The target is a DUF302 domain-containing protein from a Gammaproteobacteria bacterium.

Target sequence: MLVAACLSACAPARGHVQTPIIHAETRTKTFENVVFDLEFAITQRNFRITGRNDIGRGIRARGVKDFPQAMIIHFCNLTLAQEALELDPLFITHMPCRVAVYDHGERVTVTTTSLPEDSDEPRVNAFSRKLNIMLRRILNFAVQ

Starting nanobody, numbered sequentially along the chain: EVQLVESGGGLVQAGGSLRLSCVASGIKLEDDFNAWYRQPPGNERDWVATIGNSGSKAADSVKGRFTVSRDNAKNTLYLQMNSLEPEDTATYYCWDNQDEIWGQGTLVTVSS

Folding the sequences together gives this model.
Amino acid sequence: MLVAACLSACAPARGHVQTPIIHAETRTKTFENVVFDLEFAITQRNFRITGRNDIGRGIRARGVKDFPQAMIIHFCNLTLAQEALELDPLFITHMPCRVAVYDHGERVTVTTTSLPEDSDEPRVNAFSRKLNIMLRRILNFAVQ
Amino acid sequence: EVQLVESGGGLVQAGGSLRLSCVASGIKLEDDFNAWYRQPPGNERDWVATIGNSGSKAADSVKGRFTVSRDNAKNTLYLQMNSLEPEDTATYYCWDNQDEIWGQGTLVTVSS
Repeated sequence: MLVAACLSACAPARGHVQTPIIHAETRTKTFENVVFDLEFAITQRNFRITGRNDIGRGIRARGVKDFPQAMIIHFCNLTLAQEALELDPLFITHMPCRVAVYDHGERVTVTTTSLPEDSDEPRVNAFSRKLNIMLRRILNFAVQ
Repeated sequence: EVQLVESGGGLVQAGGSLRLSCVASGIKLEDDFNAWYRQPPGNERDWVATIGNSGSKAADSVKGRFTVSRDNAKNTLYLQMNSLEPEDTATYYCWDNQDEIWGQGTLVTVSS
């Protein structure tokens, strides 16, 4: 039982560690509409959009002209960040929040890694659960 | 140094139209998320409309009547308000997500 994002092998063990993913998808919305609704949902929940990495454009510019649209949206809320870091400074390795949008052609996916909820500290787990709920709502809005 | 300055507010009859402008200086609106909010007298600030690079969205109460747009070359955000109603009376504010700043507001009064 372990999360790959955390390599704190001072506790264990590393069998088939899976990185938990929050996933949503649509077969009816365009990539552009998904990105807009994602960013809208982010800003409506008092997050500041801090950056974008247009991965697909970068790859196409290197000569792979048909590479799909792919983008990562970065965002932050410093009040939440302060709360997280006061509970556990290692939360900084998950910052800023990031959501990926990928155009598969027949569908557009929106994904992010979830925060682990299985640490030994209940207050850390409660915070992670709160943020994961917020992330799931943001992703679900983007695809509806 | 960084400013958002709204203009275009005023007194208008119900059914009329106004166009609000928000000129940004010290920041660029391009590639940002920008919005209009309004504060009716004695009430809290309400979201009106938002624009980004690939789309826009308006609150249900103004959908079909208000249109947000942006001219990146002029670094200006606009709100076209048609079919104005007395309930639209408010101070209208421009907002920028990236820098988390507000303008000073422009008053719109809609008379019956």

Every structure here is computed, and every verdict on binding comes from a prediction of the interface, not from a measurement.

## Design 1: positions 56 and 98

Together, S56T and Q98E are predicted to weaken binding sharply. In the starting nanobody, Ser56 in CDR2 only grazes the target's Phe36, while Gln98 in CDR3 hydrogen-bonds through its backbone to the target's Arg48. Threonine adds a branching methyl group, and glutamate swaps a neutral amide for a negative charge. The variant has no reliable pose, so we have no new contacts to read and cannot say which mutation is responsible. The starting design remains the running best.

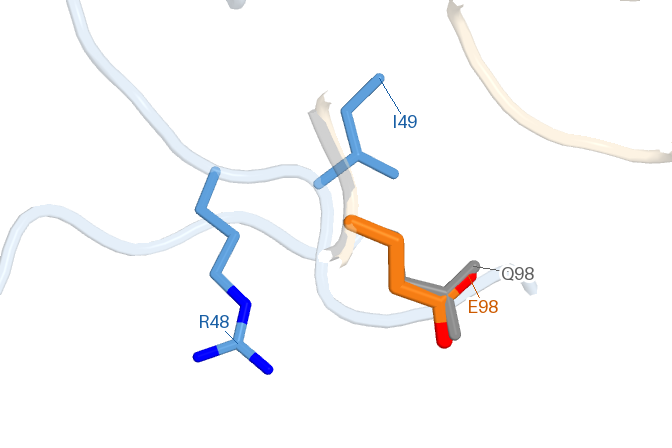
Q98E near the target's Arg48 and Ile49, laid onto the earlier design's pose, with the old side chain gray, the new one orange and target residues blue. Dashes in these pictures mark polar contacts in a single prediction; some don't hold up in repeat predictions, and the text doesn't count them.

## Design 2: positions 33, 52 and 98

In the model, combining F33M, G52S and Q98E appears to compromise binding severely. The binder's Phe33, in CDR1, lies against Phe36, Glu39, Phe40 and Thr43 on a helical face of the target and reaches Ile49 on a strand. Methionine keeps that position hydrophobic but gives up the ring. Meanwhile, the binder's Gly52 acquires a side chain beside the target's Phe36, and position 98 again turns acidic. No dependable complex emerges, and the three effects cannot be separated.

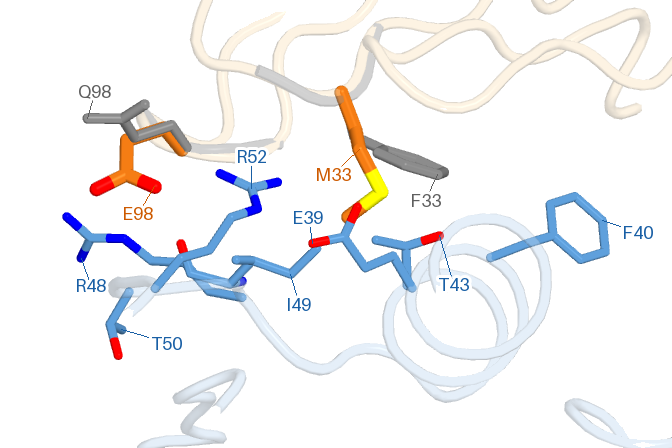
F33M and Q98E, laid onto the earlier design's pose, with target residues including Glu39, Phe40, Thr43, Arg48 and Ile49.

## Design 3: position 32

The computed effect of D32N on binding is strongly unfavorable. The binder's Asp32 sits in CDR1 and has no lasting contact with the target. Asparagine is nearly the same shape without the charge, yet the model can no longer place the nanobody with confidence. The contacts do not explain this, and we keep the starting design.

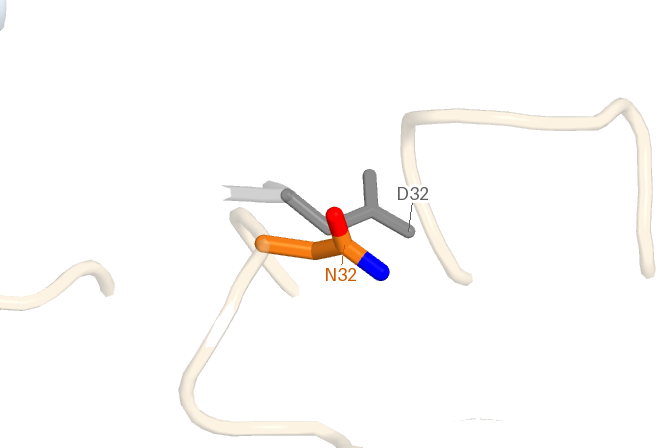
D32N, with no target residue close enough to be drawn.

## Design 4: positions 33 and 57

Within the binder, the F33W and K57I pair greatly decreases predicted affinity for the target. Tryptophan puts a larger ring where Phe33 meets the target's helix. Lys57, in CDR2, does two jobs: it rests against the target's Phe36 and Phe40, and its charged tip forms a salt bridge with the target's Asp37. Isoleucine can offer hydrophobic surface but cannot make that bridge. Crowding or lost charge pairing could each be the cause, and without a trustworthy pose we cannot choose between them.

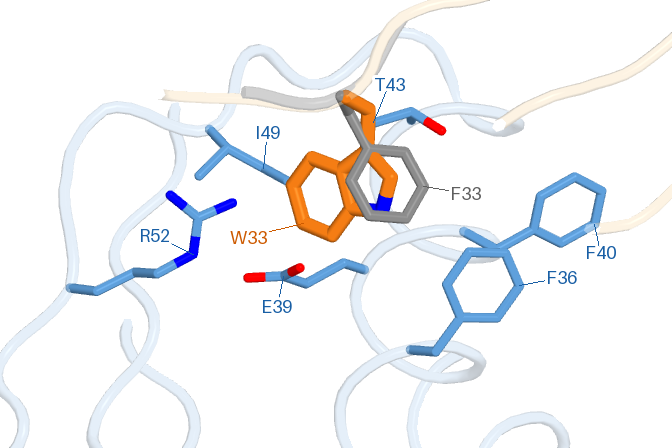
F33W, laid onto the earlier design's pose, among target residues including Phe36, Glu39, Phe40, Thr43 and Ile49.

## Design 5: positions 51 and 55

So, the I51L and G55S variant versus the running best: the variant is expected to bind much more weakly. Both binder positions lie in CDR2 and merely brush the target's Phe36. Leucine moves the branch point of the side chain, and serine restricts a backbone that glycine leaves flexible. The variant finds no convincing pose. A change in loop shape is one possible reason, since there is little direct contact to lose.

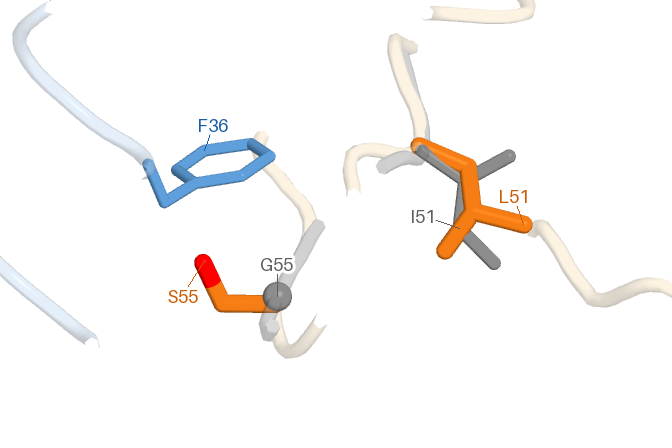
G55S and I51L, laid onto the earlier design's pose, with the target's Phe36.

## Design 6: position 52

On its own, G52S is predicted to weaken binding substantially. The binder's Gly52 is in only glancing contact with the target's Phe36, and with serine there the modelled complex becomes uncertain. We might infer that there is little room beside that ring, or that CDR2 needs glycine's backbone freedom. Either way, this mutation could have been enough to account for design 2.

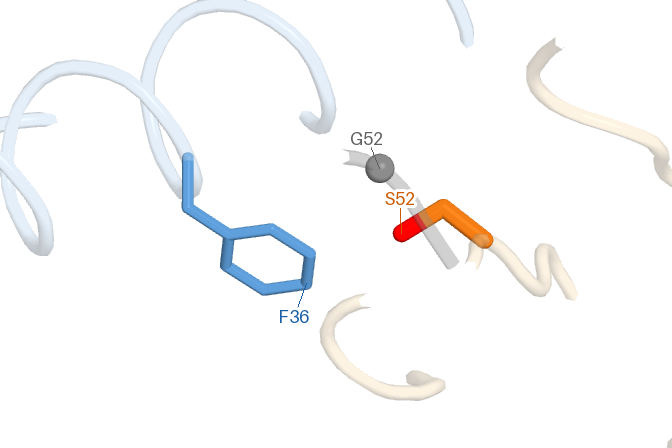
G52S beside the target's Phe36.

## Design 7: position 98

Computationally, Q98E alone appears to compromise binding badly. The hydrogen bond from the binder's Gln98 to the target's Arg48 uses the backbone, so glutamate should be able to keep it, and an acid near arginine looks reasonable. Even so, no reliable pose is found, and the old contact offers no explanation. Designs 1 and 2 both contain this mutation, so they tell us little about its companions. The starting design is still the running best.

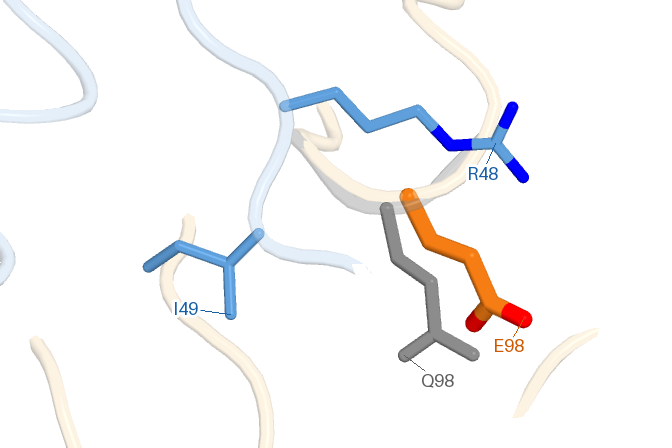
Q98E, laid onto the earlier design's pose, near the target's Arg48 and Ile49.

## Design 8: positions 54 and 98

For S54Y together with Q98E, the predicted effect on binding is favorable. Ser54, in CDR2, sits against the target's Glu32 and hydrogen-bonds to its backbone. Tyrosine gives up that bond but keeps the contact, and its ring extends to the target's Val35 and Met71, hydrophobic side chains that suit an aromatic partner.

In CDR3, Glu98 keeps the backbone hydrogen bond to the target's Arg48, leans on Ile49 and forms a salt bridge with Arg52. The neighboring binder residue Asn97 also picks up contact with Arg48.

This design differs from design 7 only by S54Y, so the tyrosine makes the difference when Glu98 is present. Perhaps it anchors the pose well enough for the glutamate to find its partner. We have not seen Tyr54 alone, so both mutations go forward in the new running best.

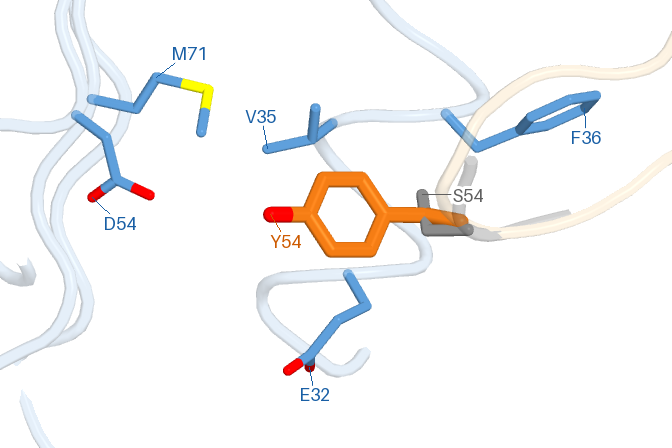
S54Y with the target's Glu32, Val35, Phe36, Asp54 and Met71.

## Design 9: position 50

Within the binder, the T50I change greatly decreases its computed affinity for the target. Thr50, in CDR2, rests against the target's Phe40. A more hydrophobic residue might seem a natural match for that ring, but with isoleucine the model settles on no clear pose. The extra bulk may not fit, or the threonine hydroxyl may help organize the binder. Design 8 remains the running best.

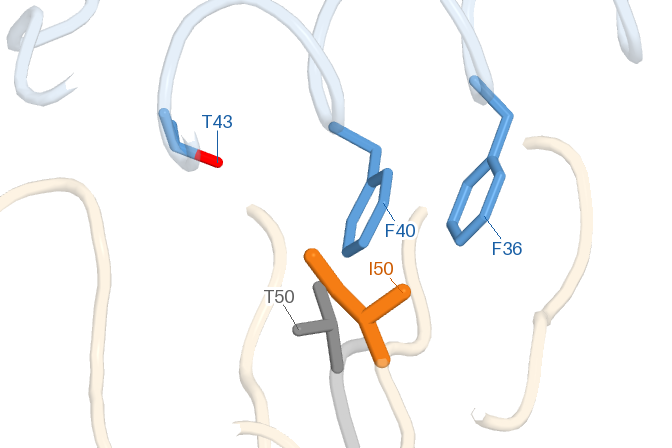
T50I near the target's Phe36, Phe40 and Thr43.

## Design 10: positions 31 and 54

So, the D31E and Y54E variant against the running best: the variant is predicted to bind far more weakly. Asp31, in CDR1, hydrogen-bonds through its backbone to the target's Arg52, a bond that a longer acid could in principle keep. At binder position 54, glutamate replaces the ring that covers the target's Val35 and Met71 and brings negative charge toward the target's Glu32. That mismatch is the more obvious suspect, but there is no dependable pose and neither mutation is tested alone.

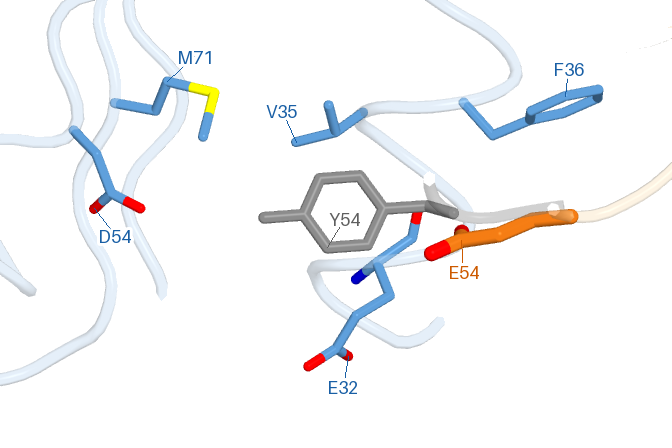
Y54E with the target's Glu32, Val35, Phe36, Asp54 and Met71.

## Design 11: positions 31, 98 and 100

The combination of D31G, E98D and E100D is expected to weaken binding drastically. Glycine removes the side chain at binder position 31, whose contact is through the backbone. In CDR3, both acids keep their charge but lose a carbon. Glu98 reaches the target's Ile49 and Arg52, and Glu100 lies along the target's Arg48, so the aspartates may simply fall short. That remains an inference, because the mutations come together and the variant cannot be placed reliably.

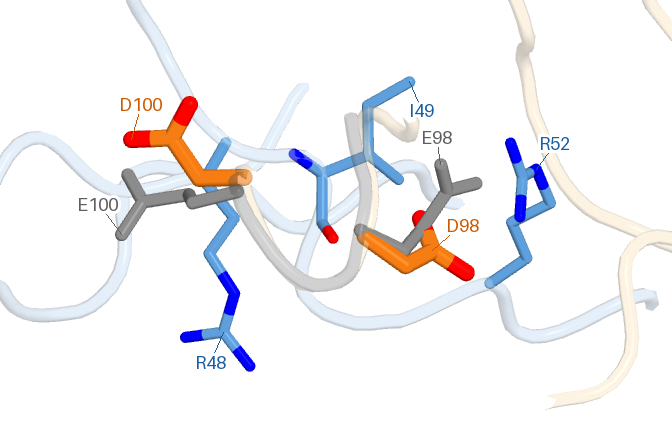
E98D and E100D, laid onto the earlier design's pose, near the target's Arg48, Ile49 and Arg52.

## Design 12: position 32

According to the prediction, D32N appears to boost binding when added to the running best. Neither aspartate nor asparagine at this CDR1 position holds a steady contact with the target, so the contacts do not account for the gain. The same mutation is strongly unfavorable in design 3, before Tyr54 and Glu98 are present. Its computed effect therefore depends on the rest of the binder. Asn32 is carried forward in the new running best.

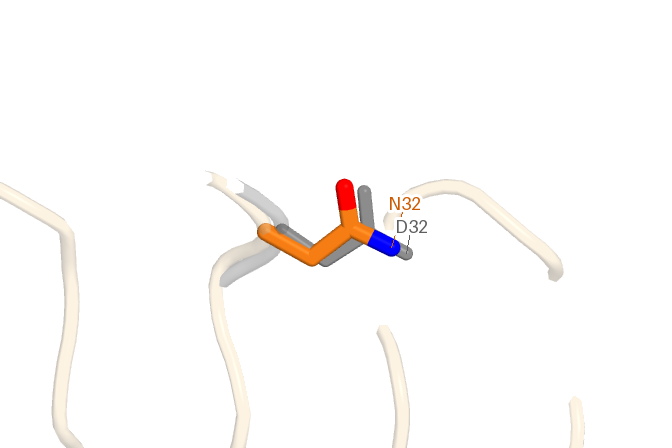
D32N, with no target residue near enough to appear.

## Design 13: positions 56, 97 and 98

The modelled effect of S56I, N97G and E98Y on binding is heavily unfavorable. The binder's Asn97 nestles against the target's Thr43 and Arg48 and hydrogen-bonds to the backbone of Phe47 and Ile49. Glycine has no side-chain amide to offer that backbone. Next door, Tyr98 cannot keep the salt bridge to the target's Arg52, while Ile56 adds bulk near the target's Phe36. No credible pose remains. Losing the polar CDR3 contacts is a plausible cause, though no single mutation can be blamed.

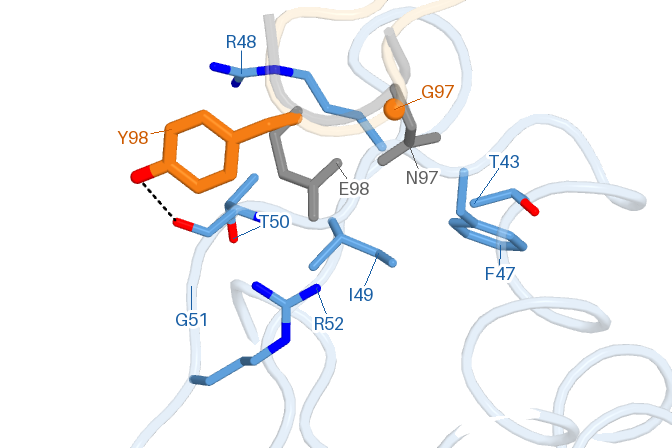
E98Y and N97G with target residues including Thr43, Phe47, Arg48, Ile49 and Arg52.

## Design 14: positions 33, 50 and 97

Within the binder, the F33N, T50I and N97W changes sharply decrease predicted affinity for the target. Asparagine puts a small polar group where Phe33 meets the target's Phe36 and Phe40. Tryptophan replaces the compact, hydrogen-bonding Asn97 with a bulky ring. The placement is again uncertain, but T50I is already damaging by itself in design 9, so we cannot judge the other two. Design 12 stays the running best.

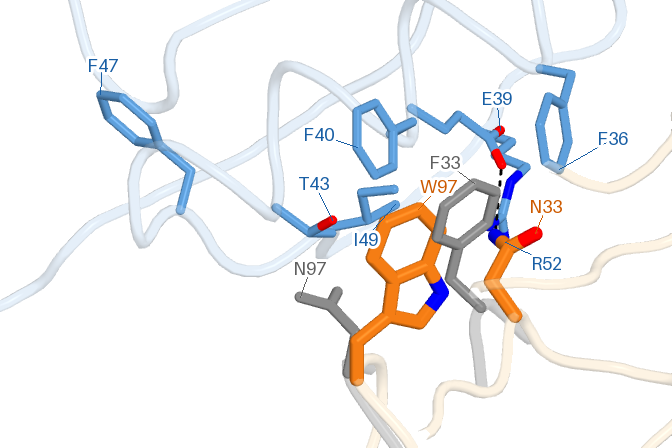
F33N and N97W with target residues including Phe36, Phe40, Thr43, Phe47 and Ile49.

## Design 15: positions 31, 33 and 56

So, the D31G, F33M and S56A variant versus the running best: the variant is predicted to bind much more tightly. The binder's Gly31 keeps the backbone hydrogen bond to the target's Arg52, so that bond does not need the acidic side chain. Met33 still lies against the target's Phe36, Glu39, Phe40 and Thr43, though it no longer reaches Ile49. Ala56, like the serine before it, just skims the target's Phe36. Elsewhere, the binder's Lys57 recovers the salt bridge to the target's Asp37 seen in the starting design.

Smaller or more flexible side chains may let the loops settle better against the helix, but the contacts do not fully explain so large a gain, and we cannot credit any one mutation. D31G and F33M both appear in much poorer designs earlier, with different companions. All three mutations are carried forward.

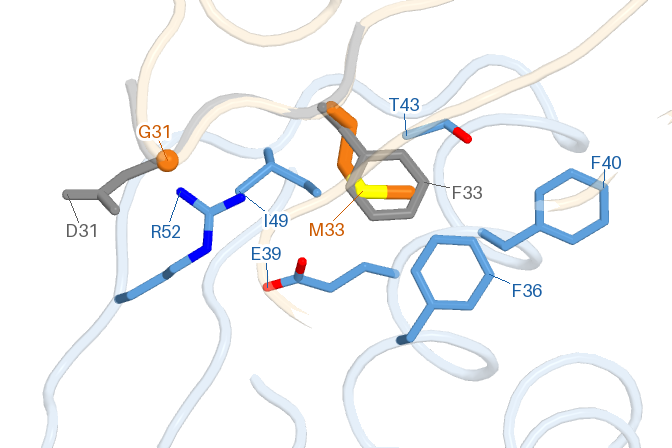
F33M and D31G with the target's Phe36, Glu39, Phe40, Thr43, Ile49 and Arg52.

## What this target wants

The best design overall is design 15, carrying D31G, D32N, F33M, S54Y, S56A and Q98E. Its interface is modelled with confidence, and it is predicted to bind far better than the starting nanobody.

Final sequence: EVQLVESGGGLVQAGGSLRLSCVASGIKLEGNMNAWYRQPPGNERDWVATIGNYGAKAADSVKGRFTVSRDNAKNTLYLQMNSLEPEDTATYYCWDNEDEIWGQGTLVTVSS

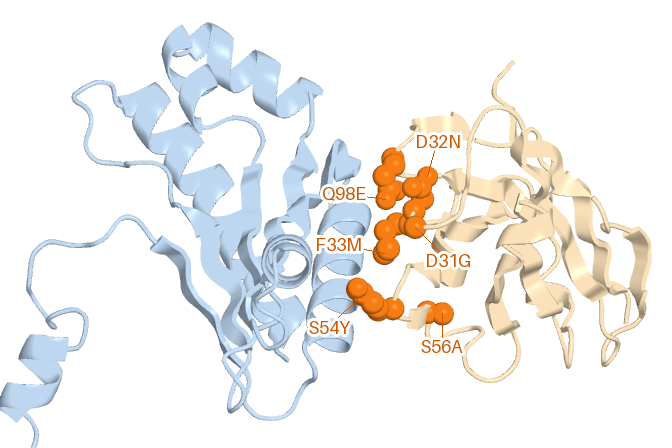
The whole final complex, with the target pale blue, the binder pale orange and the side chains that differ from the start as orange spheres.

On the target's helical face, the predictions favor hydrophobic cover of modest size around Phe36 and Phe40. The binder supplies it with methionine at 33, where phenylalanine also serves, threonine at 50 and the stem of Lys57, whose tip pairs with the target's Asp37. The framework residue Trp47, never varied, lies against the target's Phe40 and Gln44. An aromatic ring at binder position 54 suits the target's Glu32 and Val35.

Along the target's strand, the predictions favor polar partners. The binder's Asn97 hydrogen-bonds to the backbone of Phe47 and Ile49, and Glu98 and Glu100 form salt bridges with Arg52 and Arg48 respectively. Binder position 31 contributes through its backbone, so glycine suffices.

The clearest mutations to avoid are serine at binder position 52 and isoleucine at 50. With less certainty, because they appear only in combinations, the predictions also disfavor an acid at 54, shorter acids at 98 and 100, and the loss of Lys57 or Asn97. Finally, they favor Glu98 and Asn32 only in designs that also carry Tyr54, so a mutation is best judged in the binder that will carry it.